# Side-chain swaps in a minibinder for ribonuclease P protein

The target is the ribonuclease P protein component from Legionellales bacterium.

Target sequence: MTASYLREGFRFYNRLQRPTEFAAVFASNNKSSDEVFLFLARKNGTDIARLGVTVPKRHITKAVDRNRAKRIIRESFRLQKKKLKGMDVVVLVKKEINKNKSKYADALNRHWEKVTE

Starting binder: MSEKQKEELELMIDALVDQAIEQNEDYSSKELLEKLAKVFKQYFYNGDSSRYEEAAKLLKESISESMYDELMEALSVVYPVKIKKKKQ

Co-folded model of the target and the binder:
Amino acid sequence: MTASYLREGFRFYNRLQRPTEFAAVFASNNKSSDEVFLFLARKNGTDIARLGVTVPKRHITKAVDRNRAKRIIRESFRLQKKKLKGMDVVVLVKKEINKNKSKYADALNRHWEKVTE
Amino acid sequence: MSEKQKEELELMIDALVDQAIEQNEDYSSKELLEKLAKVFKQYFYNGDSSRYEEAAKLLKESISESMYDELMEALSVVYPVKIKKKKQ
Repeated sequence: MTASYLREGFRFYNRLQRPTEFAAVFASNNKSSDEVFLFLARKNGTDIARLGVTVPKRHITKAVDRNRAKRIIRESFRLQKKKLKGMDVVVLVKKEINKNKSKYADALNRHWEKVTE
Repeated sequence: MSEKQKEELELMIDALVDQAIEQNEDYSSKELLEKLAKVFKQYFYNGDSSRYEEAAKLLKESISESMYDELMEALSVVYPVKIKKKKQ
């Protein structure tokens, strides 16, 4: 028995990484956007949820800030993973995210709900 | 194309290039990403092919051939506008 199905983690099989995986999601019409985030999603024909996150180096130049943004989004995804079963979701960060991650929790949850409708 | 649509397409192109570069763990990828994104936007938005081959050469020198092929396939899915050839 592996730990992957015993906890709400973020594992390698929950990741979208390759350009073609991202492109498949981008081709969908299922999106939700605000000032900070652009979410796109596609049904993936499986029973798992997968996430890709892009934080543009042009807008967020420090690696520590980009990694923090990815961690905030991945943590939010982890808590919603059961609702997101069967979905591939890509999150594009449009602006720098400040250190107060609680500021974004409600916005992220609204986007997860929107793309699962 | 609206300004919102252009902005979203720009983010998508940047994301695809960034993912291709991350597969090569190339530290210089930030500068390459910025240069290529600018050239690809000029190409896709305005039909300006004058710098496309230069950008393609730089990308091929920076990532593996198989990753370059995958990136070009991904870009064609997201931005399917057919390339006007000015060649006589």

All structures and outcomes here are computed rather than measured, so every statement about binding is a prediction.

## D14P/L16V/E70R

This candidate is predicted to be severely damaging, and the starting design remains the incumbent. No reliable pose emerges. Originally, binder D14 forms a salt bridge with target R58, L16 rests against target P19, F22, A23 and F26, and E70 pairs with target R18. A helix-breaking proline, a shorter hydrophobe and a charge reversal could each contribute.

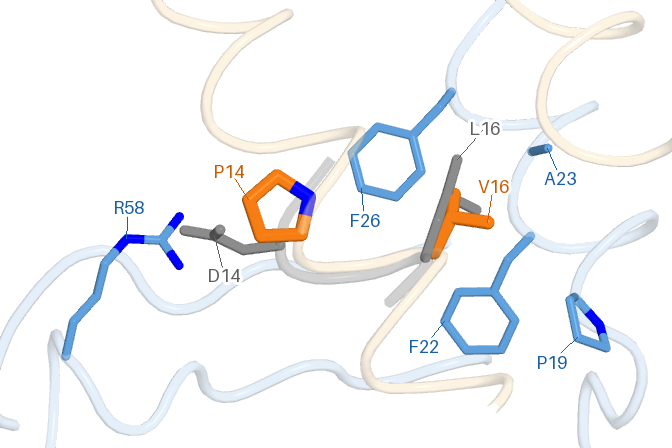
L16V and D14P near target P19, F22, A23, F26 and R58, with old side chains gray, new ones orange and target residues blue. Here and below, any dashes link polar atoms that lie close in one sampled model; the text counts only contacts that most of the models share.

## M67L/E70N

The pair is expected to enhance affinity and becomes the incumbent. Binder N70 gives up the salt bridge to target R18 but keeps the hydrogen bonds to target T20, including its backbone. L67 loses methionine's steady contact with target P19. The hydrogen bonds may matter more than the charge, though neither swap can be credited separately.

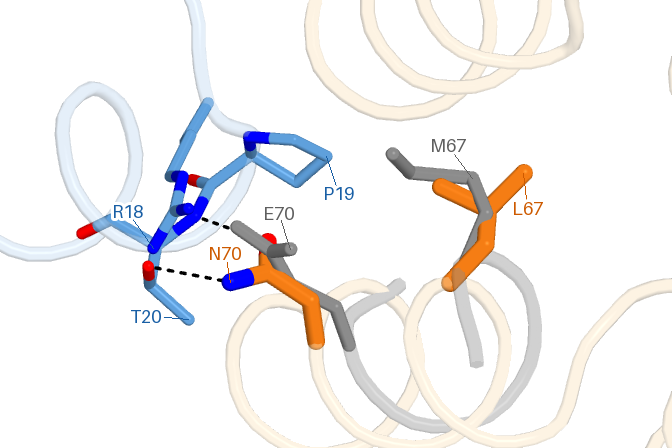
E70N and M67L beside target R18, P19 and T20.

## E8P/D14I

The result is a far poorer predicted binder, with no dependable pose, and is set aside. The swaps remove the acids that bridge to target K31 and R58. Proline also lacks the backbone NH needed for helical hydrogen bonding, so it may distort the binder's first helix.

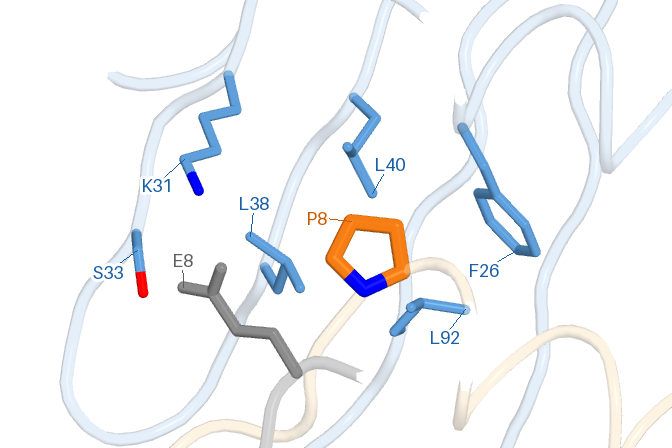
E8P, laid onto the earlier pose, near target K31, S33 and L38.

## E8R/E10S/M12K

These swaps are expected to reduce affinity sharply and are discarded. Binder R8 still touches target L38, but now faces target K31 with a like charge. K12 retains methionine's contact with target F26 and loses L40. S10 gains a hydrogen bond to target R58, apparently too little to offset repulsion and a charge on a hydrophobic surface.

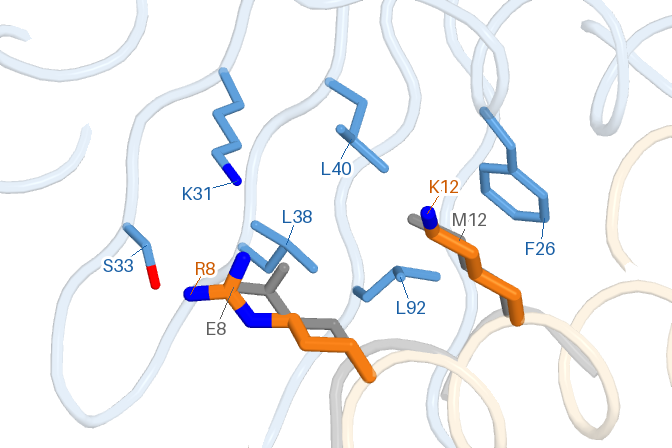
E8R and M12K near target F26, K31, L38 and L40.

## E8D/I13V

Predicted affinity falls steeply, so the incumbent stays. Binder D8 keeps the contact with target L38 but loses the K31 salt bridge, suggesting that aspartate is too short despite its matching charge. Binder position 13 has no lasting target contact with either side chain, although valine could affect the fold.

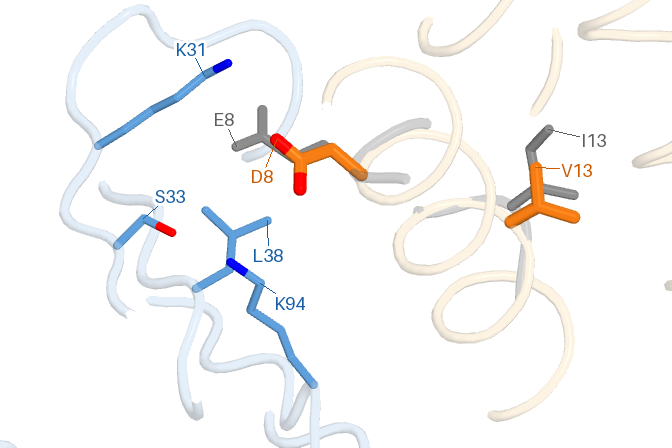
E8D and I13V, with target K31, S33, L38 and K94.

## D14A/N70H

This combination is predicted to be highly damaging and is dropped. Binder A14 loses the bridge to target R58, and H70 loses the contact with target P19 and the hydrogen bonds to T20. The pose shifts and other contacts form, plausibly because polar anchors on separate helices disappear together.

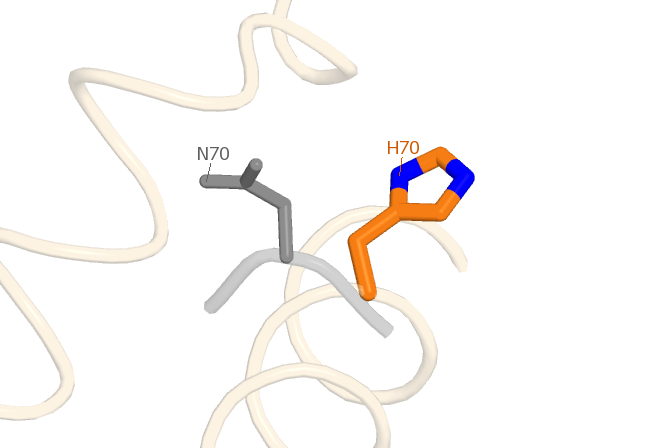
N70H, with the old binder laid onto the new pose and no target residue close enough to draw.

## Q19A/S66A

Here the candidate is a better predicted binder and takes over as incumbent. Binder A19 touches target P19 and F22 as glutamine did, while position 66 stays clear of the target. Binder D14 also gains contact with target P56. Alanine favors helices and may suit the nonpolar patch better than an amide does, but the swaps' shares are unresolved.

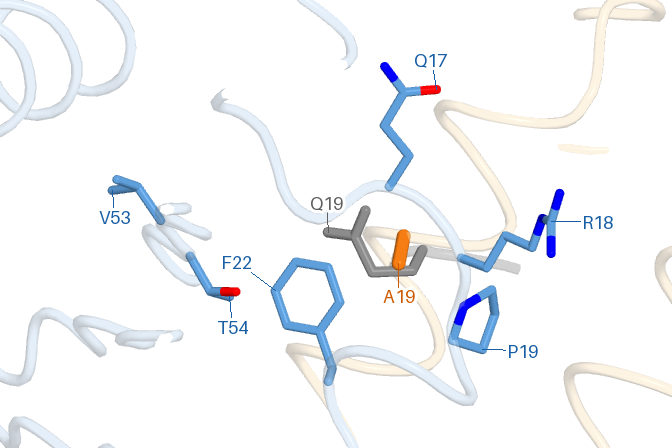
Q19A beside target Q17, R18, P19 and F22.

## M12I/D14W

A large loss of affinity is predicted, and the incumbent holds. Binder M12 lay against target F26, while D14 touched target P56 and paired with R58. The candidate cannot be placed with confidence. Branched isoleucine may fit less well than flexible methionine, and bulky tryptophan cannot make the salt bridge.

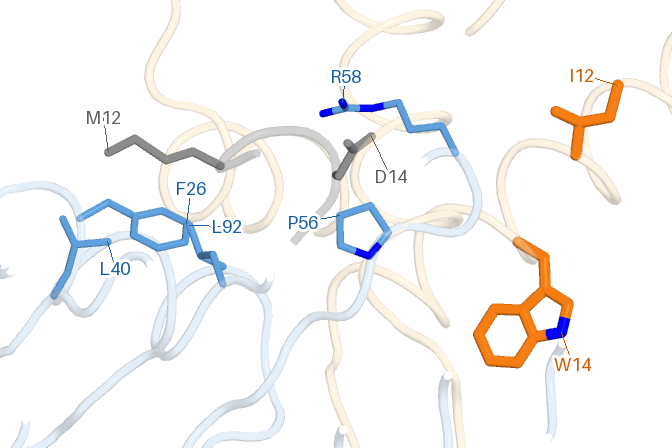
D14W and M12I, laid onto the earlier pose, near target F26, P56 and R58.

## A15T

This swap alone is predicted to be very damaging and is not kept. Binder A15 nestles against target F26 and T54, whereas threonine yields no trustworthy pose. The likely reading is that this site has little room for a branched, polar side chain, which is also less favorable in a helix.

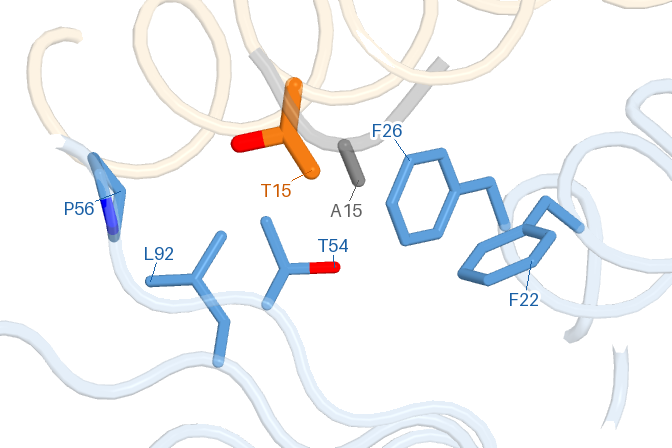
A15T among target F22, F26, T54 and L92.

## L11I/L71V

The candidate is a much poorer predicted binder and is rejected. Binder L11 contacted target L92 and K94, and L71 contacted target P19; after the swaps, the pose is uncertain. Both replacements remain hydrophobic but branch next to the backbone, so shape or helix stability is the probable difficulty.

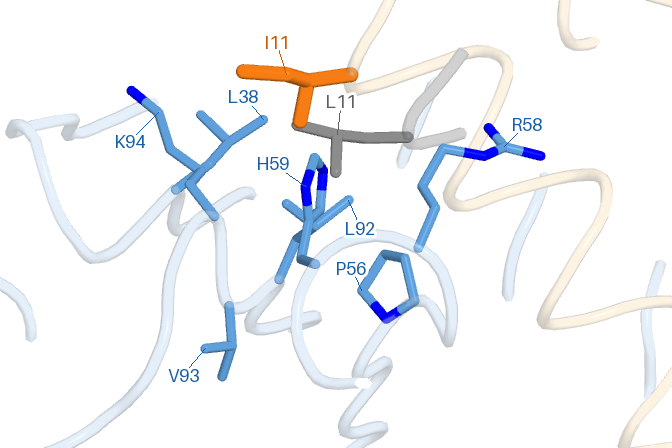
L11I near target L38, L92, V93 and K94.

## N24V

The swap is predicted to be advantageous and is carried forward. Neither asparagine nor valine at this binder loop position holds a contact with the target, and neighboring Q23 loses its packing against target Q17. The contacts do not explain the gain, which might arise within the binder.

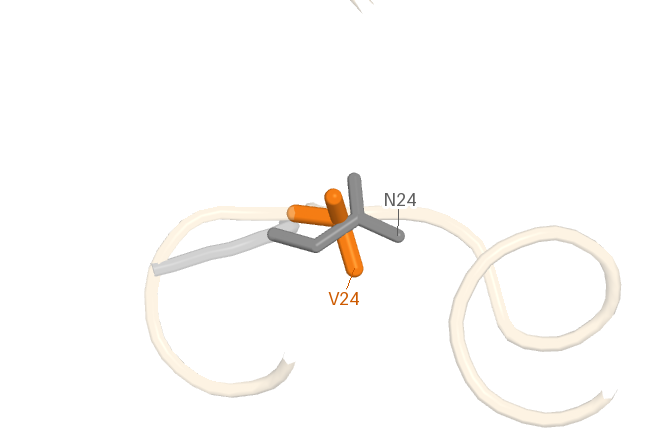
N24V, with no target residue close enough to draw.

## K6Y/M72I/K87A

These swaps are predicted to be tolerated, with essentially no change, so the incumbent is retained. None of these binder positions engages the target consistently before or after. That probably explains why they accept such different side chains.

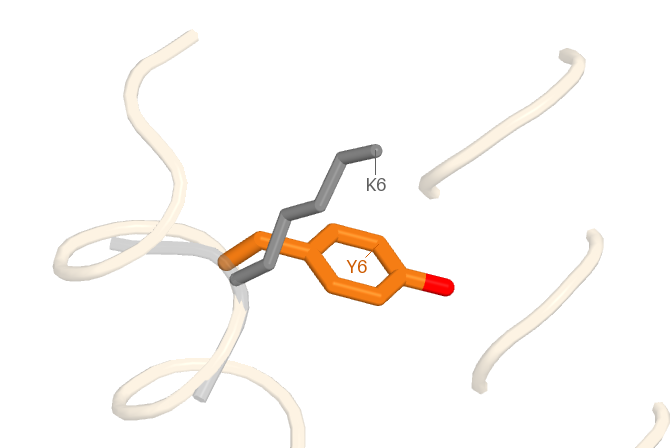
K6Y, with no target residue within drawing range.

## L33S

Affinity is expected to drop substantially, and leucine stays. Binder position 33, in the second helix, has no persistent target contact in either form. Elsewhere, binder D14 loses target P56, while M12 and V78 gain contacts with target L40 and A23, respectively. These shifts do not readily explain the result; serine may weaken the binder's hydrophobic core.

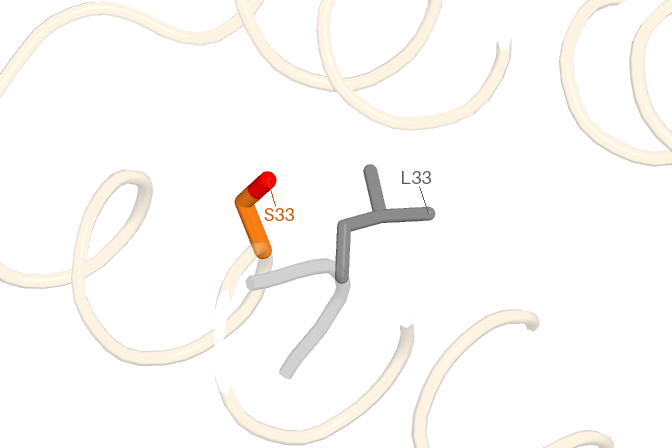
L33S, with no target residue near enough to show.

## D18E/K41R/F44I

This set is expected to enhance affinity and becomes the incumbent. Binder D18 only grazed target T54, but the longer glutamate reaches a salt bridge with target K70. R41 adds packing against target R58, though their like charges remain close, and position 44 stays off the interface. The new bridge is a plausible cause, but it is not tested alone.

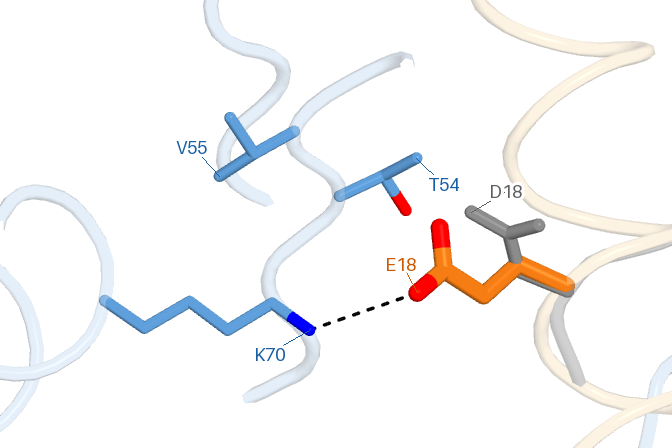
D18E near target T54, V55 and K70.

## E8A

The swap is predicted to be strongly damaging and is discarded. Binder E8 bridged to target K31 and lay against L38, and with alanine no credible pose remains. This isolates position 8 and agrees with the proline, arginine and aspartate candidates: both glutamate's charge and its reach appear to matter.

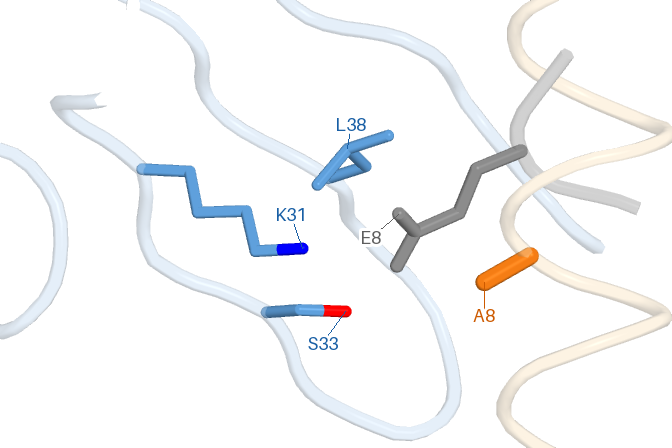
E8A beside target K31, S33 and L38.

## E73P

Proline here is predicted to be tolerated, leaving affinity about level and the incumbent in place. Binder position 73 loses its contact with target T20, and V78 loses target F26. Meanwhile, binder E10 gains a bridge to target R58 and V77 reaches target A27. These gains may balance the losses, even with proline in a helix.

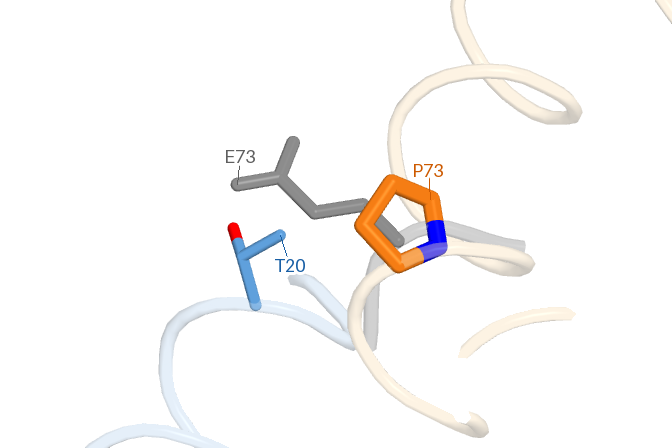
E73P beside target T20.

## A15G/L16S/E73Q

This candidate is a far poorer predicted binder and is not adopted. Binder G15 and S16 only skim the target surface around F26 that alanine and leucine covered, while Q73 preserves the contact with target T20. Since position 73 accepts even proline, lost hydrophobic packing and a less stable first helix are the likelier causes.

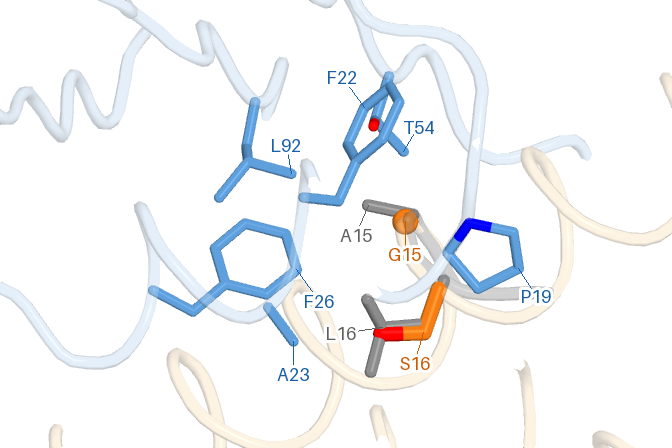
L16S and A15G near target P19, F22, A23, F26 and T54.

## The resulting design

The best design carries D18E/Q19A/N24V/K41R/F44I/S66A/M67L/E70N. It is a far better predicted binder than the start, and its modeled interface is confident.

Final binder: MSEKQKEELELMIDALVEAAIEQVEDYSSKELLEKLAKVFRQYIYNGDSSRYEEAAKLLKESISEALYDNLMEALSVVYPVKIKKKKQ

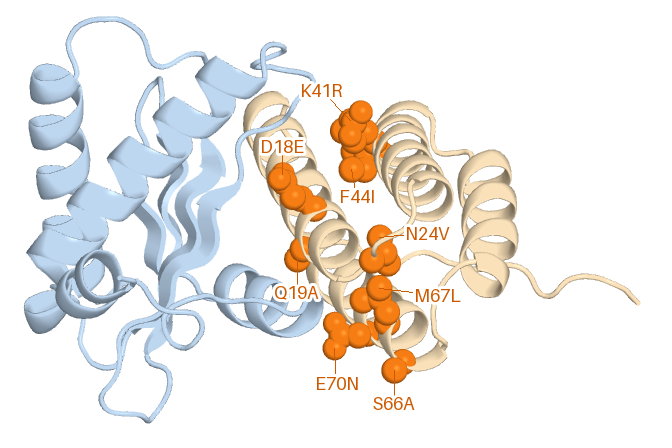
The final complex, with the target pale blue, the binder pale orange and side chains that differ from the start as orange spheres.

## What this target wants

The predictions favor a close-fitting hydrophobic center bordered by acids. On the binder's first helix, L11 meets target L92 and K94, while M12, A15, L16 and A19 cover the surface around target P19, F22 and F26. Leucine or methionine suits positions 11, 12 and 16, and alanine suits 15 and 19. Only the preference at 15 is tested by a lone swap.

Around this center, binder E8, D14, E18 and E34 pair with target K31, R58, K70 and K57, respectively. The evidence is firmest for glutamate at 8; every candidate lacking D14 also fares poorly, but always carries other swaps. On the fourth helix, the predictions favor a hydrogen-bonding side chain such as N70 facing target T20, with nonpolar L71, A74, V77 and V78 along target P19 to F26. Binder position 73 is more permissive.

The predictions argue against shortening or reversing the acid at 8, putting proline or glycine in the first helix's binding face, and introducing polar or β-branched residues into the hydrophobic center. They also favor keeping binder L33 and V24, which matter despite making no steady contact with the target.